# Fitting a helical minibinder to a Gemmatimonadota acylphosphatase

This site on an acylphosphatase from Gemmatimonadota posed a mixed chemical problem. A helix presented a tryptophan beside two glutamates, with arginines and glycine-containing loops nearby, so a binder had to cover a greasy ring while accommodating charges of both signs.

Target sequence: MESIHIEIRGRVQGVGFRWFVVEKAEELSLAGWVRNTSHGSVEIAAAGQRDALERFEAAMKPGPRGARVEEVRRLAAITPDSLPARFEIVR

Starting binder, 87 residues: SLEEAKAEFAEASARYIAALFRKYDQLQEEAARRGGGFTPEQRREARELKNLFLAQQEVMRRVEEENLSEDEVRQLIREAREAEAAL

Modelled complex:
């Protein structure tokens, strides 16, 4: 089981990005969470099979319709076992 | 014009999606005040909001990818505004 921890910048809040992320994570059977940050980005931590994480991350680049992803940044590593088994939107 | 209708649709759609998320955020605030979990009723409501979002994403795909007329796009503007008002 591997993990990713990323921040997505651009026009990404108020466009349903968090629900898009939950839907993709559920389709790919990923553990983890997503949230809006106070500075206008979306932060994601996800864990699962490597090929599922690769497909998940690729889906984040276009995002949902209405979004404009300008940058995807790597953040500090997170231990896969520390993440919620049911993928969820957090505060 | 068709171009103007598509721009107006994007604005109406964005407002509707933002309203869906405001309702979701209210559910999270209510749950947090009670100690953090959704009730079964709140979970059903949250799922309904997500399904409305997914349906609107499909409408947006149609406007972007299909050759809709100006009249068809303007009907979708009205529908997005009515859906927002019904929340």
């Amino acid at each position: 089981m591997e993990s990713i921890h990323i921040e997505i910048r651009g026009r990404v809040q108020g466009v349903g990005f968090r629900w898009f992320v939950v839907e993709k994570a559920e389709e790919l059977s990923l553990a983890g969470w997503v949230r809006n940050t106070s500075h206008g980005s979306v932060e994601i931590a996800a864990a699962g099979q490597r090929d599922a994480l690769e497909r998940f991350e690729a889906a984040m680049k276009p995002g949902p319709r209405g979004a404009r992803v300008e940058e995807v940044r790597r953040l500090a590593a997170i231990t896969p076992d520390s993440l919620p088994a049911r993928f969820e939107i957090v505060r | 014009s068709l171009e103007e209708a598509k721009a107006e649709f994007a604005e109406a759609s964005a407002r509707y999606i933002a309203a869906l998320f405001r309702k979701y955020d209210q559910l999270q605030e209510e749950a947090a005040r009670r100690g953090g979990g959704f009730t079964p009723e709140q979970r059903r409501e949250a799922r309904e909001l997500k399904n409305l979002f997914l349906a609107q994403q499909e409408v947006m795909r149609r406007v972007e990818e299909e050759n809709l007329s100006e009249d068809e796009v303007r009907q979708l503007i009205r529908e997005a505004r009515e859906a927002e008002a019904a929340l």

All structures and changes in binding described here were computed, and none was checked by experiment.

In the starting model, binder helices 1 and 2 surrounded target Trp19, and helix 2 ran on past target Arg65. Each mutant was made from, and compared with, the parent, meaning the best design at that point. Every swap was in the binder.

## Lys50Leu

Lys50, on helix 2, lay against target Trp19 and formed salt bridges with target Glu23 and Glu26. With leucine there, predicted affinity was essentially unchanged, and the lysine stayed. Leu50 kept the ring contact without either bridge, suggesting that the lysine's ion pairs were worth little or that hydrophobic contact made up for them.

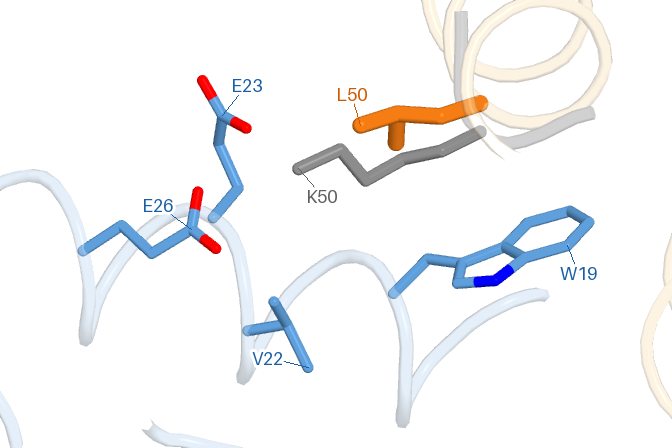
Lys50Leu beside target Trp19, Val22, Glu23 and Glu26, with the old side chain gray, the new one orange and target residues blue. These views use one predicted model apiece and draw its polar contacts as dashes; a bond that most other predictions lack is treated as absent in the text.

## Tyr24Leu

Tyr24, on helix 1, touched target Trp19 and Ile89. The modelled interface deteriorated on swapping it for leucine. No reliable pose emerged, but a shorter aliphatic side chain may have been unable to span both partners.

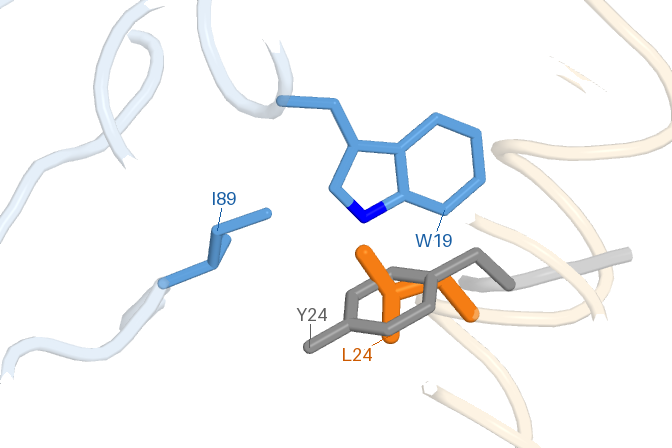
Tyr24Leu with target Trp19 and Ile89.

## Lys50Arg

This swap kept a positive charge where Lys50 met target Trp19, Glu23 and Glu26. The modelled interaction got stronger, and the mutant became the parent. Arg50 had the same partners, so the contacts alone did not explain the gain. Its flat guanidinium group may have been better at lying against a ring while reaching the carboxylates.

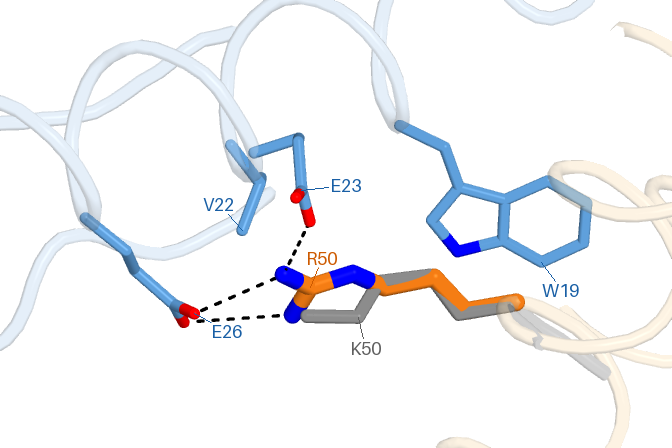
Lys50Arg with target Trp19, Val22, Glu23 and Glu26.

## Glu64Leu

Glu64, late in helix 2, rested against target Arg65 and paired with its charge. Predicted affinity was far lower with leucine. The complex could not be modelled with confidence; the likeliest cost was depriving the arginine of a counter-charge.

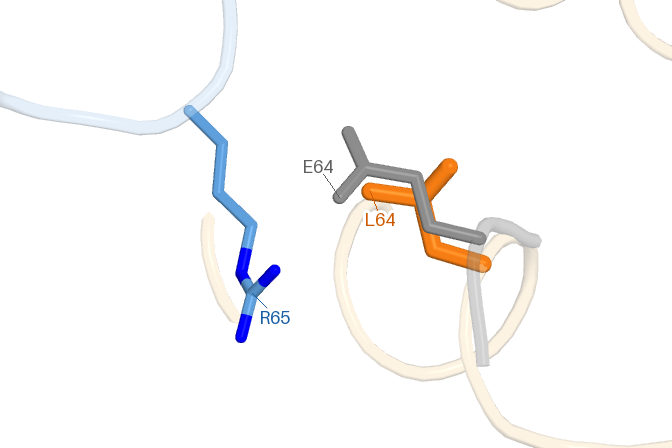
Glu64Leu with target Arg65.

## Arg50Tyr

Tyrosine replaced the arginine that covered target Trp19 and bridged to Glu23 and Glu26. This mutant was far inferior by the score, and its placement was uncertain. Since neutral leucine had matched lysine here, lost charge was probably only part of the cause, and the rigid ring may have fitted poorly.

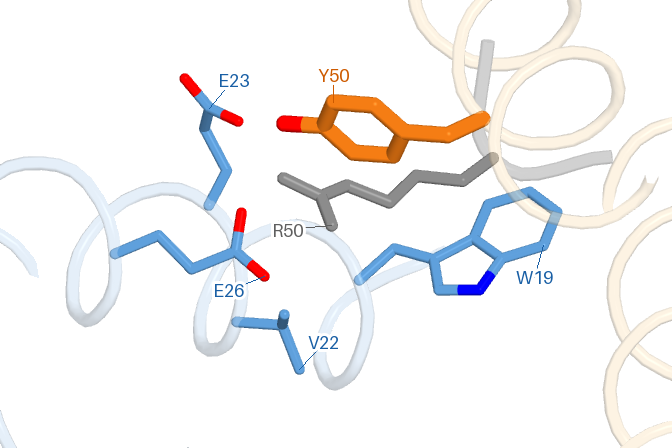
Arg50Tyr with target Trp19, Val22, Glu23 and Glu26.

## Ile17Val and Phe53Ile

Ile17, on helix 1, contacted target Val15, while Phe53, on helix 2, sat over target Gly16 and Trp19. When both were made smaller, the modelled interface deteriorated sharply. There was no dependable pose to inspect. Hydrophobic packing may have loosened, but the loss could not be assigned to either swap.

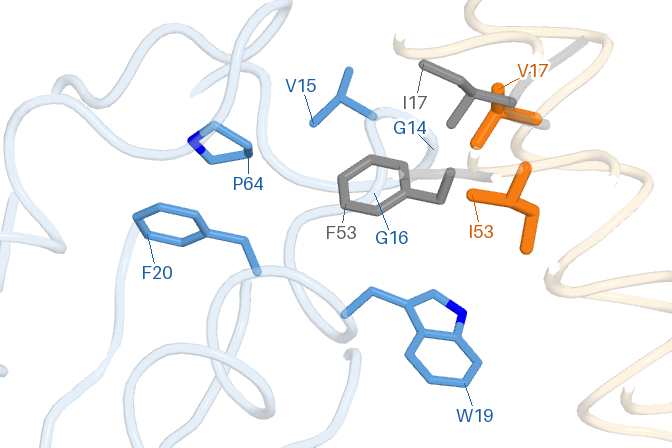
Ile17Val and Phe53Ile with target Gly14, Val15, Gly16, Trp19, Phe20 and Pro64.

## Phe53Leu

Here Phe53 alone was changed, exchanging its ring over target Gly16 and Trp19 for leucine. The modelled interaction got much weaker, with no convincing bound arrangement. Glycine leaves the backbone exposed, and a broad, flat ring plausibly covered that surface better than a branched chain could.

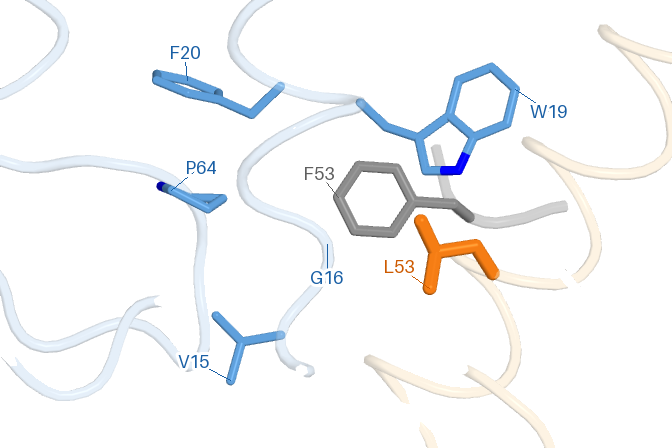
Phe53Leu with target Val15, Gly16, Trp19, Phe20 and Pro64.

## Tyr24Arg

Arginine took the place of the tyrosine spanning target Trp19 and Ile89. Predicted affinity fell a long way, and the binder could not be placed reliably. A flexible, charged side chain was presumably a poor substitute for a ring on this nonpolar patch.

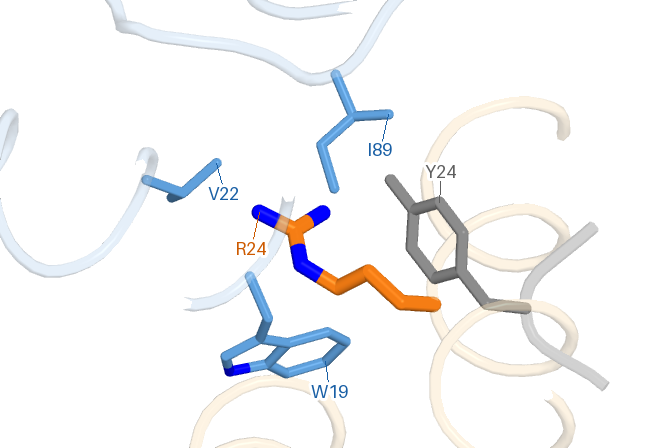
Tyr24Arg with target Trp19, Val22 and Ile89.

## Leu49Ile

Leu49, on helix 2, leaned on target Trp19. Its isomer proved inferior by the score and gave no trustworthy pose. Branching closer to the backbone could have altered the fit against the ring, and it also suits a helix less well.

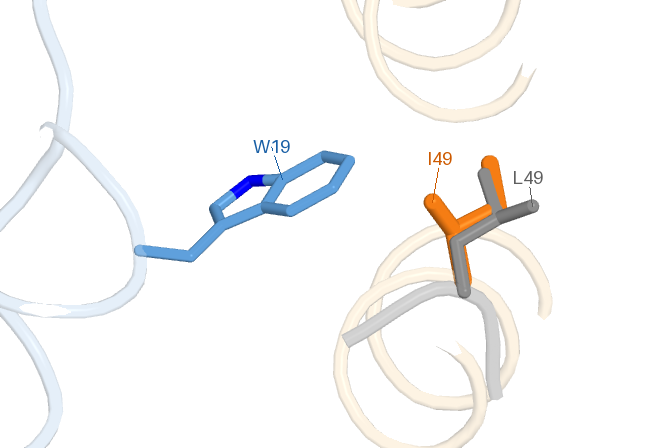
Leu49Ile with target Trp19.

## Tyr24Glu and Met60Lys

These swaps put charges at Tyr24, against target Trp19 and Ile89, and at Met60, which flanked target Arg65 from helix 2. The modelled interface deteriorated badly, leaving the geometry unresolved. Losing the aromatic ring or placing lysine beside an arginine might each have hurt, but their effects were not separated.

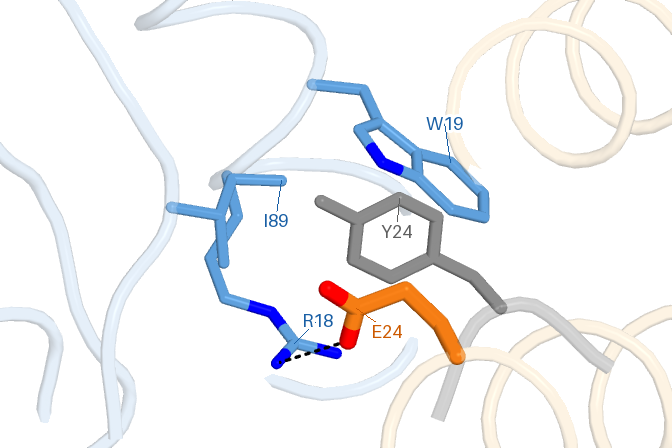
The Tyr24Glu swap with target Arg18, Trp19 and Ile89.

## Asp25Glu

Asp25, on helix 1, formed a salt bridge with target Arg18. Lengthening it by a methylene gave much higher predicted affinity, and Glu25 joined Arg50 in the parent. The bridge persisted, while binder Phe21 lost contact with target Gly16. Extra reach may have eased the ion pair's geometry in this background, though the contacts did not account for so large a gain.

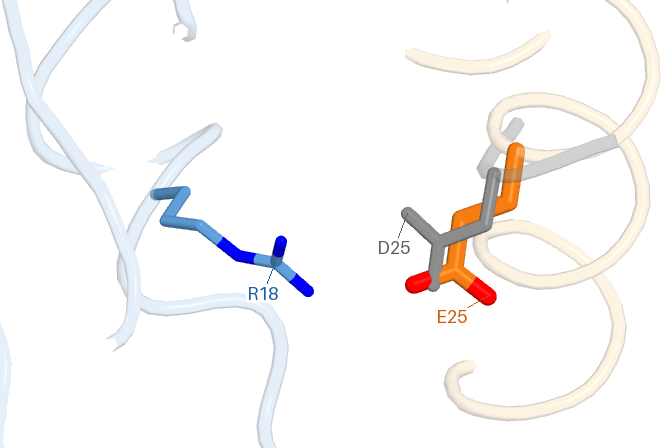
Asp25Glu with target Arg18.

## Arg50Lys

In this parent, Arg50 touched target Val22 as well as Trp19 and still bridged to Glu23 and Glu26. Restoring lysine made the modelled interaction much weaker. Lys50 retained everything except the Val22 contact, which suggested that arginine's advantage lay in its size and shape.

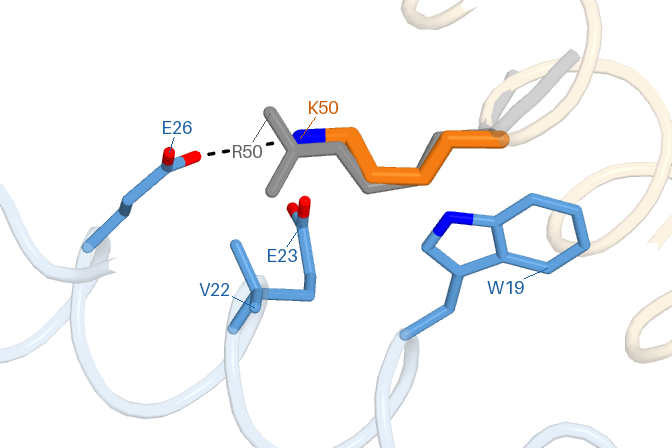
Arg50Lys with target Trp19, Val22, Glu23 and Glu26.

## Leu49Met and Arg50Pro

Leu49 and Arg50 both bordered target Trp19, with the arginine also engaging target Val22, Glu23 and Glu26. By the score, the double mutant was far inferior. Both new residues reached Trp19, but position 50 lost its other partners, and binder Tyr24 and Gln28 parted from target Ile89 and Arg91, respectively. Proline may have distorted helix 2, although methionine's share was unknown.

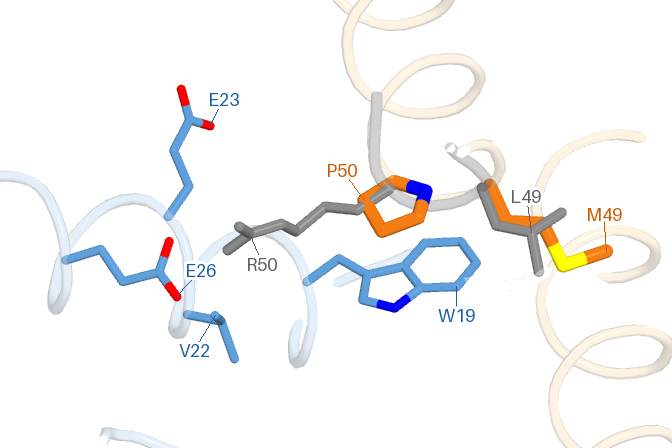
Leu49Met and Arg50Pro with target Trp19, Val22, Glu23 and Glu26.

## Phe21Val

Phe21, on helix 1, now lay against target Arg18, Trp19 and Ile89. With valine in its place, the modelled interface improved greatly, and the swap was carried forward. Val21 touched target Gly14 and Trp19, while binder Gln28 lost contact with target Arg91. Perhaps the ring had been crowded, and a compact side chain let the helix settle more comfortably.

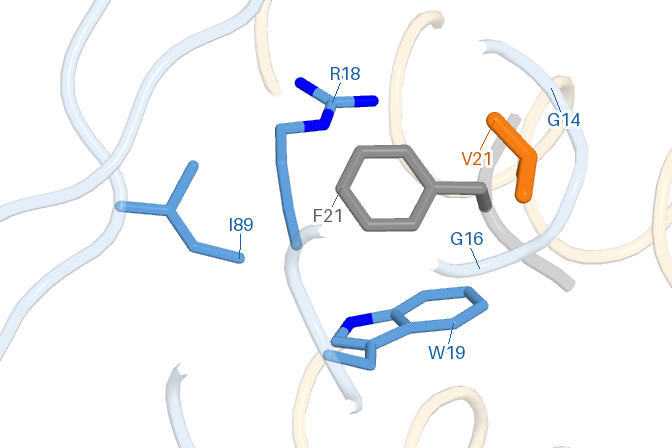
Phe21Val with target Gly14, Gly16, Arg18, Trp19 and Ile89.

## Arg61Tyr

Arg61, on helix 2, ran alongside target Arg65. Tyrosine there left predicted affinity far lower, and no secure pose was found. The cause was unclear, though the ring may have disturbed the neighbouring salt bridges from binder Glu64 and Glu65.

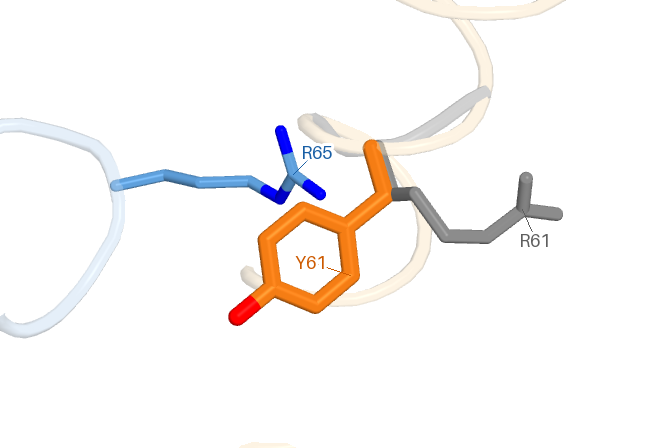
Arg61Tyr laid onto the parent's pose, with target Arg65.

## Glu25Asp and Glu48Arg

One swap shortened Glu25, the partner of target Arg18. The other reversed the charge of Glu48, on helix 2, which had no persistent target contact. Together they made the modelled interaction stronger, and both were kept. Asp25 held the salt bridge, and Arg48 likewise found no steady partner on the target. Binder Gln28 gained a hydrogen bond to target Arg18, and binder Ala32 met target Arg91. The preferred acid length may have changed once Val21 was present, or Arg48 may have acted indirectly; neither swap was tested alone in this parent.

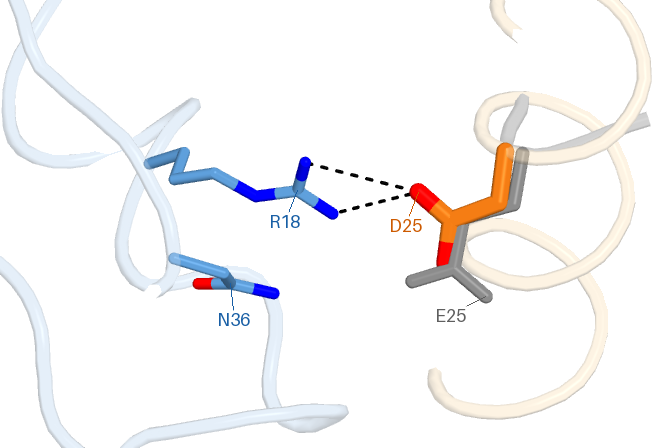
The Glu25Asp swap with target Arg18 and Asn36.

## The design with Phe21Val, Glu48Arg and Lys50Arg

That last mutant was the best overall, with a confidently modelled interface and far higher predicted affinity than the start. It carried Val21, Arg48 and Arg50, while position 25 had returned to aspartate.

Final sequence: SLEEAKAEFAEASARYIAALVRKYDQLQEEAARRGGGFTPEQRREARRLRNLFLAQQEVMRRVEEENLSEDEVRQLIREAREAEAAL

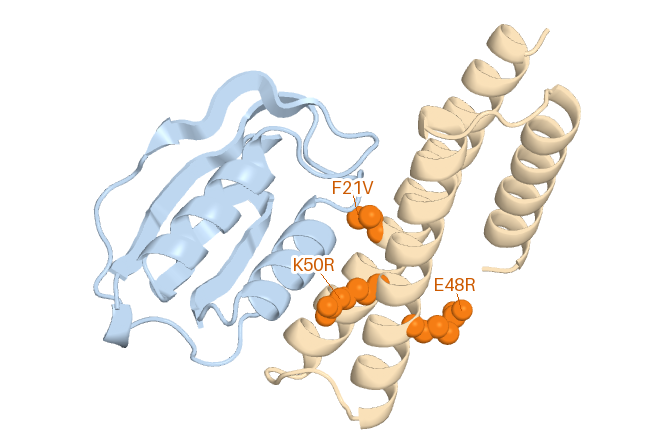
The final complex, with the target pale blue, the binder pale orange and side chains that differ from the start as orange spheres.

## What this target wanted from a binder

Around target Trp19, the predictions favored aromatic rings at binder positions 24 and 53, leucine at 49 and a compact valine at 21. Arginine was the best residue tried at binder position 50, where it joined ring contact to salt bridges with target Glu23 and Glu26. An acid at binder position 25 paired with target Arg18 in every parent, though its best length may have depended on its neighbours. Beside target Arg65, the predictions favored keeping binder Glu64 and Arg61, within a patch that also included Gln57, Met60 and Glu65.

The models disfavored leucine at binder positions 24, 53 or 64, charge at 24, isoleucine at 49, tyrosine at 50 or 61, and probably proline within helix 2. Shape seemed to matter as much as chemical class, since even swaps that preserved charge or hydrophobicity produced large changes in predicted affinity.